Side-chain variants of a minibinder against a Roseobacteraceae blue-light sensor

The target was a Roseobacteraceae protein of the family known as sensors of blue light using FAD, with this sequence, which may represent a single domain: MEYLVYRSKALVLPDSASCQSIVAISAMKNLLFGLTGFLHVEDGLFIQYLEGPPRQLWDLYSRLQFDERHTNMKLLGHGELRRPRFRKWSMGYSSSNVMSLKEFMAEATFKKTPEQASCAEAIWFLMGASARIDLGISSSV

The starting design was a minibinder of 81 residues: SRALEIVIINLKVLGDELKEFIDSEKYNEEKREKVEISRILYNMAKELLGKAGKISDEEFKKRLREIFAIASKEGILLEIF

The predicted pose of the binder on its target:
Amino acid sequence: MEYLVYRSKALVLPDSASCQSIVAISAMKNLLFGLTGFLHVEDGLFIQYLEGPPRQLWDLYSRLQFDERHTNMKLLGHGELRRPRFRKWSMGYSSSNVMSLKEFMAEATFKKTPEQASCAEAIWFLMGASARIDLGISSSV
Amino acid sequence: SRALEIVIINLKVLGDELKEFIDSEKYNEEKREKVEISRILYNMAKELLGKAGKISDEEFKKRLREIFAIASKEGILLEIF
Repeated sequence: MEYLVYRSKALVLPDSASCQSIVAISAMKNLLFGLTGFLHVEDGLFIQYLEGPPRQLWDLYSRLQFDERHTNMKLLGHGELRRPRFRKWSMGYSSSNVMSLKEFMAEATFKKTPEQASCAEAIWFLMGASARIDLGISSSV
Repeated sequence: SRALEIVIINLKVLGDELKEFIDSEKYNEEKREKVEISRILYNMAKELLGKAGKISDEEFKKRLREIFAIASKEGILLEIF
């Protein structure tokens, strides 16, 4: 089992119908391919964590490079996993209404910008956003 | 207080991941030093969580940044995230 984290420039607005469609379609495909993940959208930035079987994971990453809903895709990191981090999420979703990446980076990481997030910081943030959804009864996938 | 809630949730996530790393690697000689640092950080995180609502928001955030700085400098973030 492997994971990857990337960031990109979002060409759709947070909480839009386009974002809802991305999340719904991604959740269906991830379920079919044994993938799980979490997507955050904020201020023109996508940050996404994906995990699962290596072949399906990297095939998805390759296809995402041609998705017209974002551009300037940059891999932040990847590695092997002992266990899933987002097992309950075929595709989890958050925007700044759940948890702001800008505020997290300013408060926890010595005033870095969202674009300066390391892979570890992105994972930490996304796990925090997931945890807040669980506590705040917000819907995602 | 929304900002404090964000900080508390992320501190709890950090604490849970530290505990998982400690429990999974406690017999791994290659990671012995990082496990010991992680025990210290875990205890700091637990203590700070117990002070939520009992100290100022600014002091809470300052102490979280200290935990993060140590975790980052000692390579612990790379082990747990």

The site lay mainly on helices of the target. It included a largely nonpolar surface formed by M99, F104, A120, I123, W124, M127 and G128, together with the charged residues R83, R85, E107 and R132. The starting binder met it with its first and third helices and its C-terminal residue. All structures and binding outcomes described here were predicted by computation, and none was measured in an assay. Each variant was made from the running best and compared with it.

The first variant carried F81->I at the binder's C terminus. The phenylalanine had rested against target A120, I123, W124 and M127, and its backbone had hydrogen-bonded to target R85. The modelled interaction became far weaker. The variant could not be placed reliably on the target, so no new contacts could be read, but a shorter, branched side chain may have failed to cover the surface occupied by the ring.

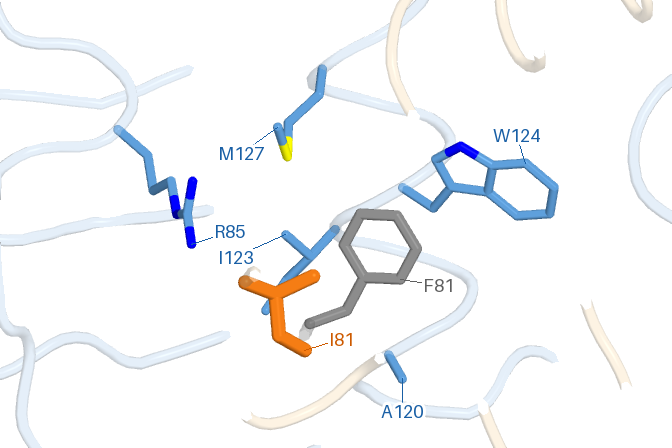
Binder mutation F81->I is shown with the old side chain in gray, the new one in orange, and target R85, A120, I123, W124 and M127 in blue. In every panel, a dashed line is a polar contact in that particular model; only those that persist from model to model count as bonds in the text.

The mutation F81->Y added a hydroxyl to the same ring, which had lain against target I123, W124 and their neighbours. This variant was expected to be a much weaker binder. Its position on the target was uncertain, and one possible reason was the cost of burying a polar group among nonpolar side chains.

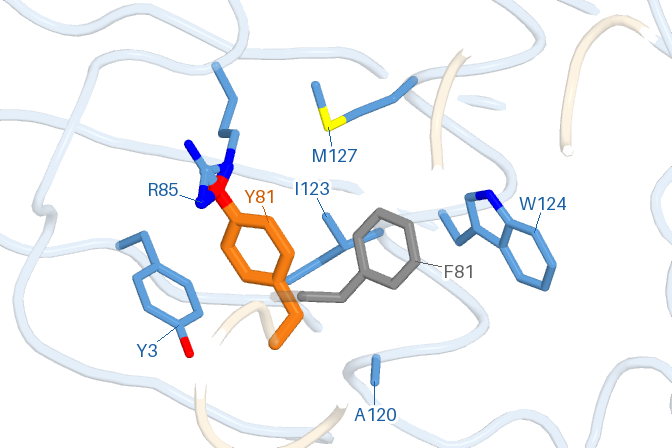
Binder mutation F81->Y is shown with target Y3, R85, A120, I123, W124 and M127.

With F81->H, a smaller, more polar ring replaced the phenyl group on that patch. Predicted binding fell sharply, and no dependable arrangement of the complex emerged. Aromatic character alone was apparently insufficient here.

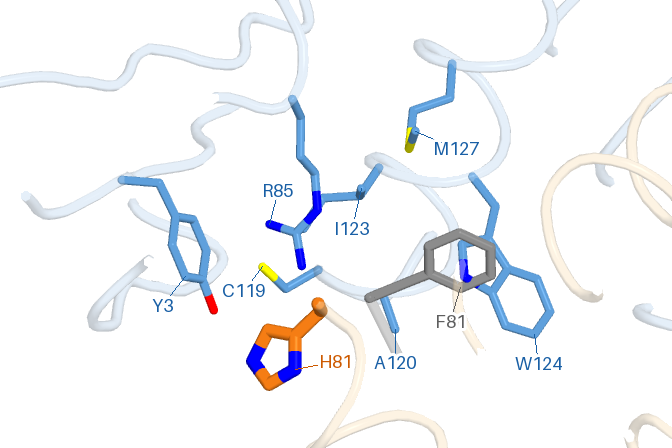
Binder mutation F81->H is shown among target residues including R85, A120, I123, W124 and M127.

In the binder's first helix, I9->Q put an amide in place of a side chain that had touched target M99, G128 and R132. The modelled interaction was much weaker, with no well-defined binding mode. Because glycine has no side chain, G128 probably left a shallow hollow that suited a compact hydrocarbon better than a polar group.

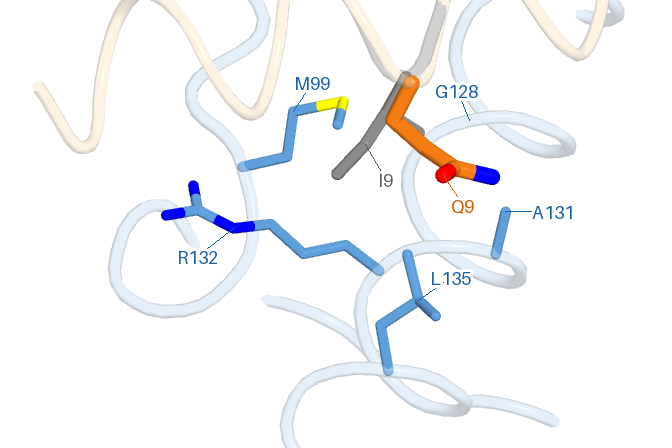
The I9->Q variant is laid onto the earlier design's pose, beside target M99, G128, A131, R132 and L135.

The mutation V7->Y enlarged a residue of the same helix that had only grazed target E107. Expected binding was about the same, and the starting design remained the running best. The tyrosine lay against E107 and hydrogen-bonded to it, but binder K61 lost its packing against that glutamate, as did binder R65 against target F110. The gains and losses may have cancelled.

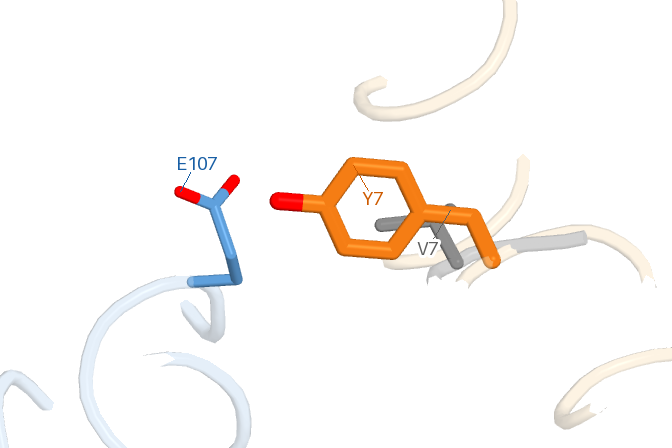
Binder mutation V7->Y is shown with target E107.

Next, I9->Y introduced an aromatic ring where isoleucine had sat over target G128, between M99 and R132. The result was expected to be a far weaker binder. No trustworthy placement was obtained, although crowding of the large ring against the target helix offered a plausible explanation.

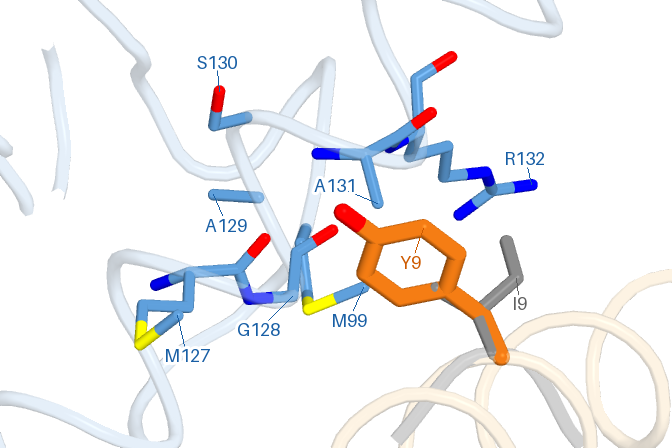
The I9->Y variant is laid onto the earlier design's pose, with target M99 and the stretch from M127 to R132.

The mutation E5->W exchanged a first-helix glutamate, which had formed a salt bridge with target R132, for a bulky neutral residue. It greatly weakened the modelled interaction and left the binder's position unresolved. Loss of the charge pair was a likely cause, though this variant could not separate that loss from the effect of added bulk.

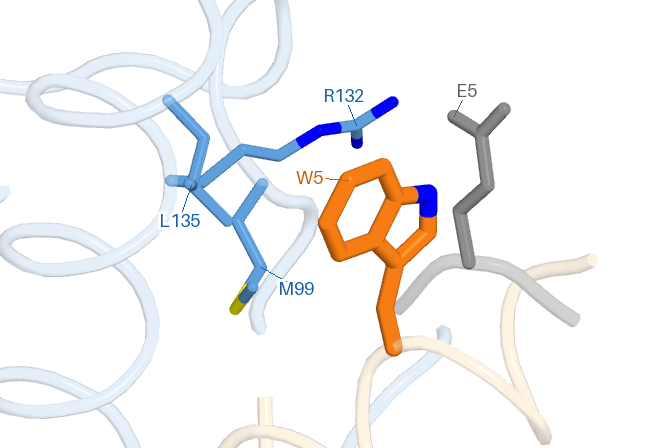
The E5->W variant is laid onto the earlier design's pose, near target M99, R132 and L135.

At the adjacent binder position, I6->N replaced a nonpolar residue that had leaned on target M99 with a small amide. The modelled interaction became far stronger, and this variant became the running best. The asparagine still touched M99 and now also met target R132, forming a hydrogen bond with it. That bond probably contributed to the gain, which came even though binder R2 lost its hydrogen bond to the backbone of target S96.

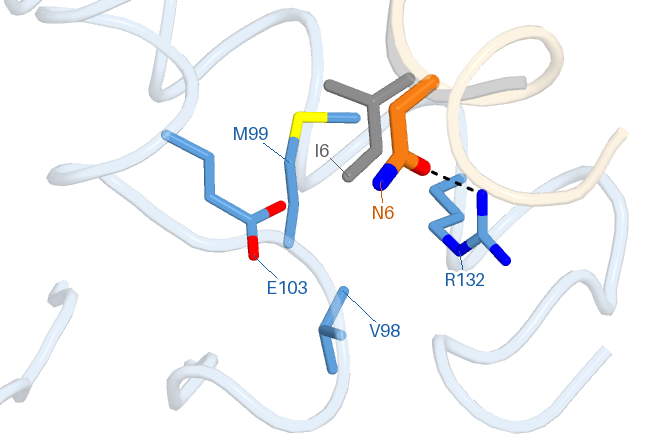
Binder mutation I6->N is shown with target V98, M99, E103 and R132.

The mutation F81->I was then made in the binder carrying N6, where the phenylalanine still contacted target R85, A120, I123, W124 and M127. The variant was expected to be a much weaker binder, and it could not be positioned with confidence. The new hydrogen bond in the first helix evidently did not make the terminal ring dispensable.

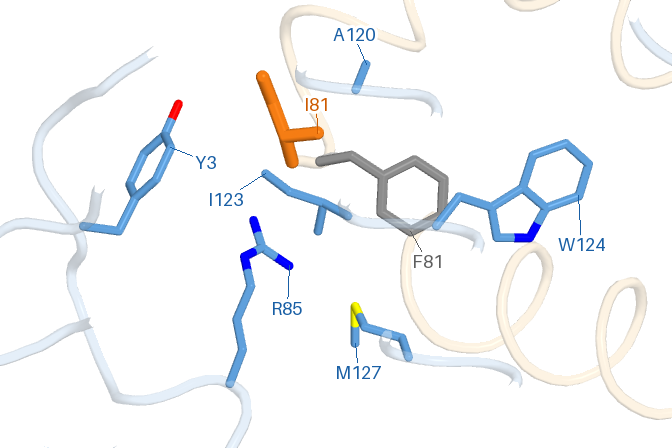
Binder mutation F81->I is shown with target Y3, R85, A120, I123, W124 and M127.

In the binder's third helix, L64->Y altered a residue that had made no consistent contact with the target. This variant was expected to be a stronger binder, and Y64 was carried forward with N6. The tyrosine reached target E107 and W124, suggesting that its greater length brought an unused position into the interface. Elsewhere, binder R2 gained hydrogen bonds to the backbone of target N97 and V98, and binder V7 settled against E107, while binder A69 lost contact with target F110.

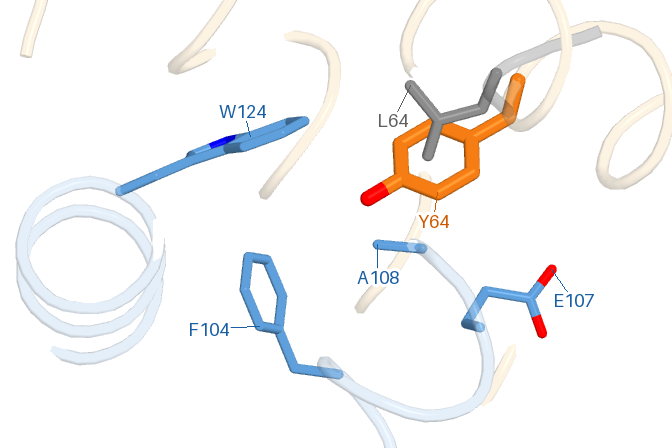
Binder mutation L64->Y is shown with target F104, E107, A108 and W124.

The mutation F81->D placed a short acidic side chain where the ring had covered target A120, I123, W124 and M127. The modelled interaction weakened greatly. The aspartate formed a salt bridge with target R82, but the nonpolar contacts and the backbone bond to target R85 disappeared. Target W124 also lost its hydrogen bond with binder N10 and its contact with binder Y64. Neither the charge pair nor new packing by binder I9, E17 and Y64 seemed able to replace burial of the ring.

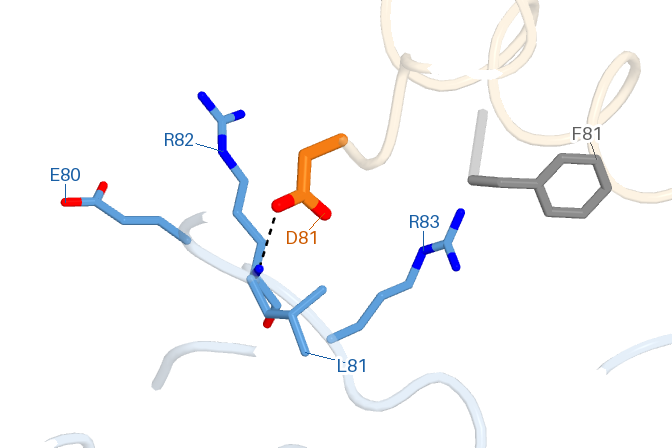
Binder mutation F81->D is shown with the old binder laid onto the new pose, beside target E80, L81, R82 and R83.

With N6->M, a flexible nonpolar side chain replaced the binder asparagine that had touched target M99 and hydrogen-bonded to target R132. A weaker binder was predicted, so N6 was retained. The methionine lay against target M99 and E103 without the bond to R132. Binder R2 also lost its bonds to the target backbone, and binder N10 its contact with M99. Since isoleucine and methionine had both fared worse than asparagine, the polar link appeared more valuable here than nonpolar packing.

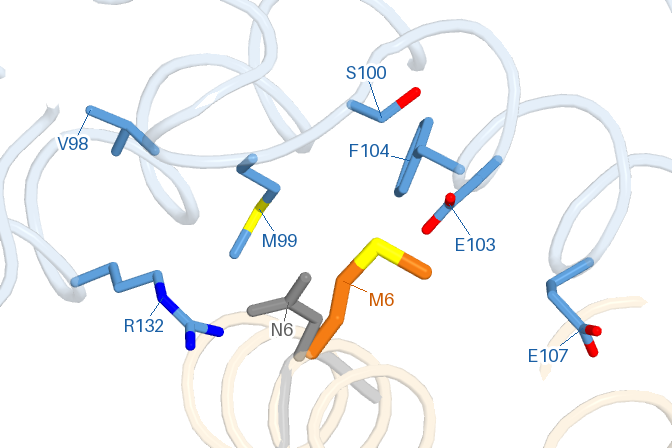
Binder mutation N6->M is shown among target residues including M99, E103 and R132.

The mutation F68->M removed a third-helix ring that had rested on target A108, T109 and W124. The modelled interaction was essentially unchanged in strength, and the running best stood. The methionine turned to target E107, while binder V7, K61 and Y64 ceased to pack against that residue. The contacts did not explain why these losses cost so little, but the ring appeared to be replaceable.

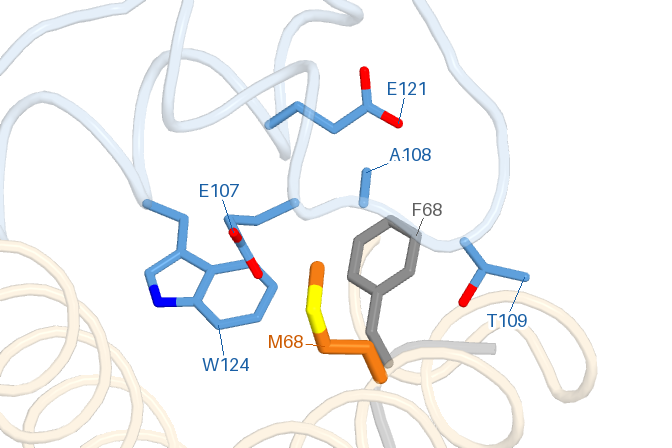
Binder mutation F68->M is shown with target E107, A108, T109, E121 and W124.

In the first helix, I9->W put the largest side chain at a position that by then contacted target M99, G128, R132 and L135. Expected binding dropped steeply. The tryptophan lay against target L135 and I137 and no longer touched M99, G128 or R132, while contacts elsewhere were both gained and lost. Taken with the glutamine and tyrosine variants, this suggested that the space over G128 required a side chain both compact and nonpolar.

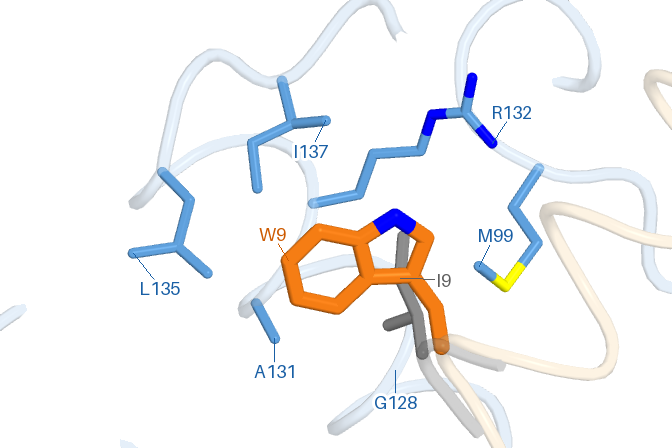
Binder mutation I9->W is shown with target M99, G128, A131, R132, L135 and I137.

The mutation F68->V substituted a small, branched residue for the ring lying on target A108, T109 and W124. The modelled interaction grew stronger, and V68 joined N6 and Y64 in the running best. The valine contacted target F110 and W124. In addition, binder N10 packed against W124, binder L77 met F110, and binder K61 formed a salt bridge with target E107, although binder I9 lost touch with target M99. A short side chain may have let the surfaces fit together in a way that the longer phenylalanine and methionine did not.

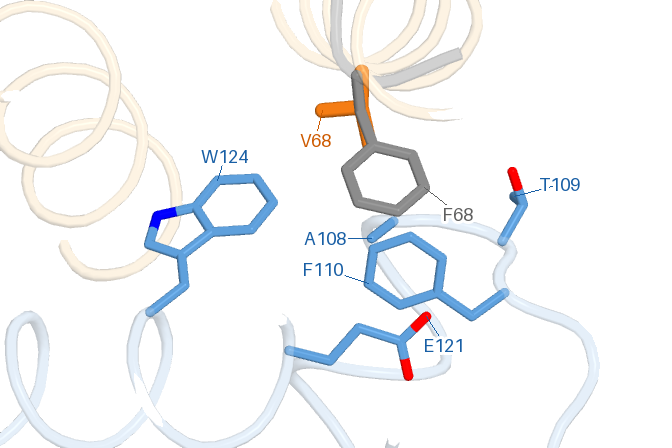
Binder mutation F68->V is shown with target A108, T109, F110, E121 and W124.

In the binder's fourth helix, L78->D introduced a charge at a position that had only brushed target A120. Predicted binding stayed about level, and the mutation was not kept. The aspartate made similarly marginal contact with A120, so the position was probably too peripheral for this change of chemistry to matter.

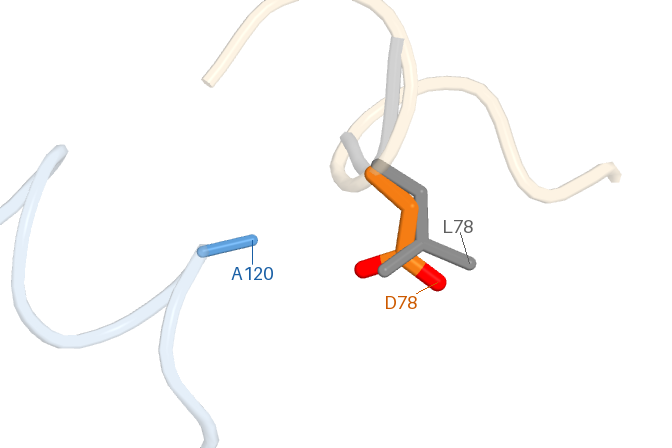
Binder mutation L78->D is shown with target A120.

The mutation E20->Q neutralized a first-helix glutamate that had formed salt bridges with target R82 and R83 and had lain against the latter. The variant was expected to bind about as well as the running best, which kept E20. The glutamine retained only a glancing contact with R83. These salt bridges may have contributed little overall, as is common when water competes for charged groups.

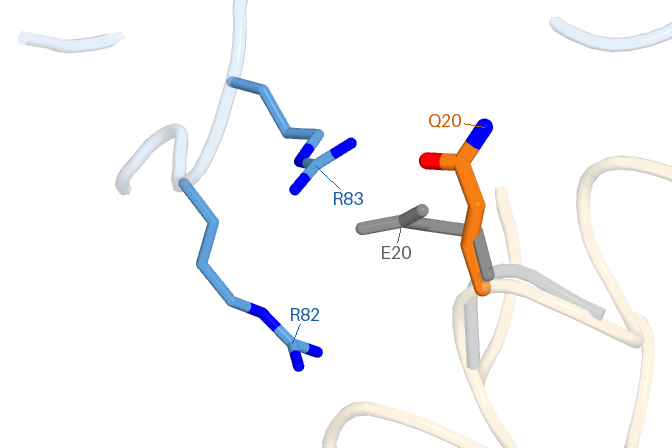
Binder mutation E20->Q is shown with target R82 and R83.

The best design overall combined I6->N, L64->Y and F68->V. It had a confidently modelled interface and was expected to be a far stronger binder than the starting design. Its sequence was: SRALENVIINLKVLGDELKEFIDSEKYNEEKREKVEISRILYNMAKELLGKAGKISDEEFKKRYREIVAIASKEGILLEIF

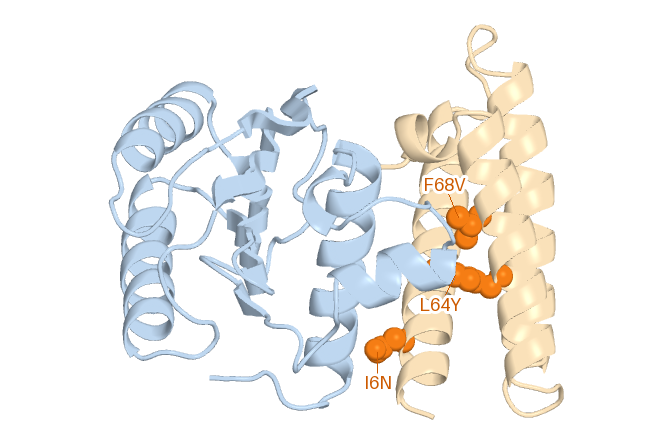
The whole final complex is shown with the target in pale blue, the binder in pale orange, and the side chains that differ from the start as orange spheres.

Taken together, the predictions favored a binder that covered the nonpolar surface around target W124, M127 and G128 with side chains of well-matched size. At binder position 81 they favored phenylalanine over every alternative tried, whether branched, acidic or a more polar aromatic. At position 9 they favored the compact isoleucine, with glutamine and large rings to be avoided. In the third helix, the preferred pairing was a tyrosine at 64, long enough to reach target E107 and W124, and a small valine at 68 against target F110 and W124. Binder N10, V13, L14 and L77 completed the packing around W124, and binder K61 and R65 paired with E107, although these positions were not varied.

Near target R132, the predictions favored polar partners on the binder: glutamate over tryptophan at position 5, and a hydrogen-bonding asparagine over isoleucine or methionine at position 6. Binder positions 7, 20 and 78 each tolerated the substitution tried, without predicted benefit. An added hydrogen bond or salt bridge therefore did not guarantee stronger modelled binding, and trading the nonpolar contacts of binder F81 for a charge pair was strongly disfavored.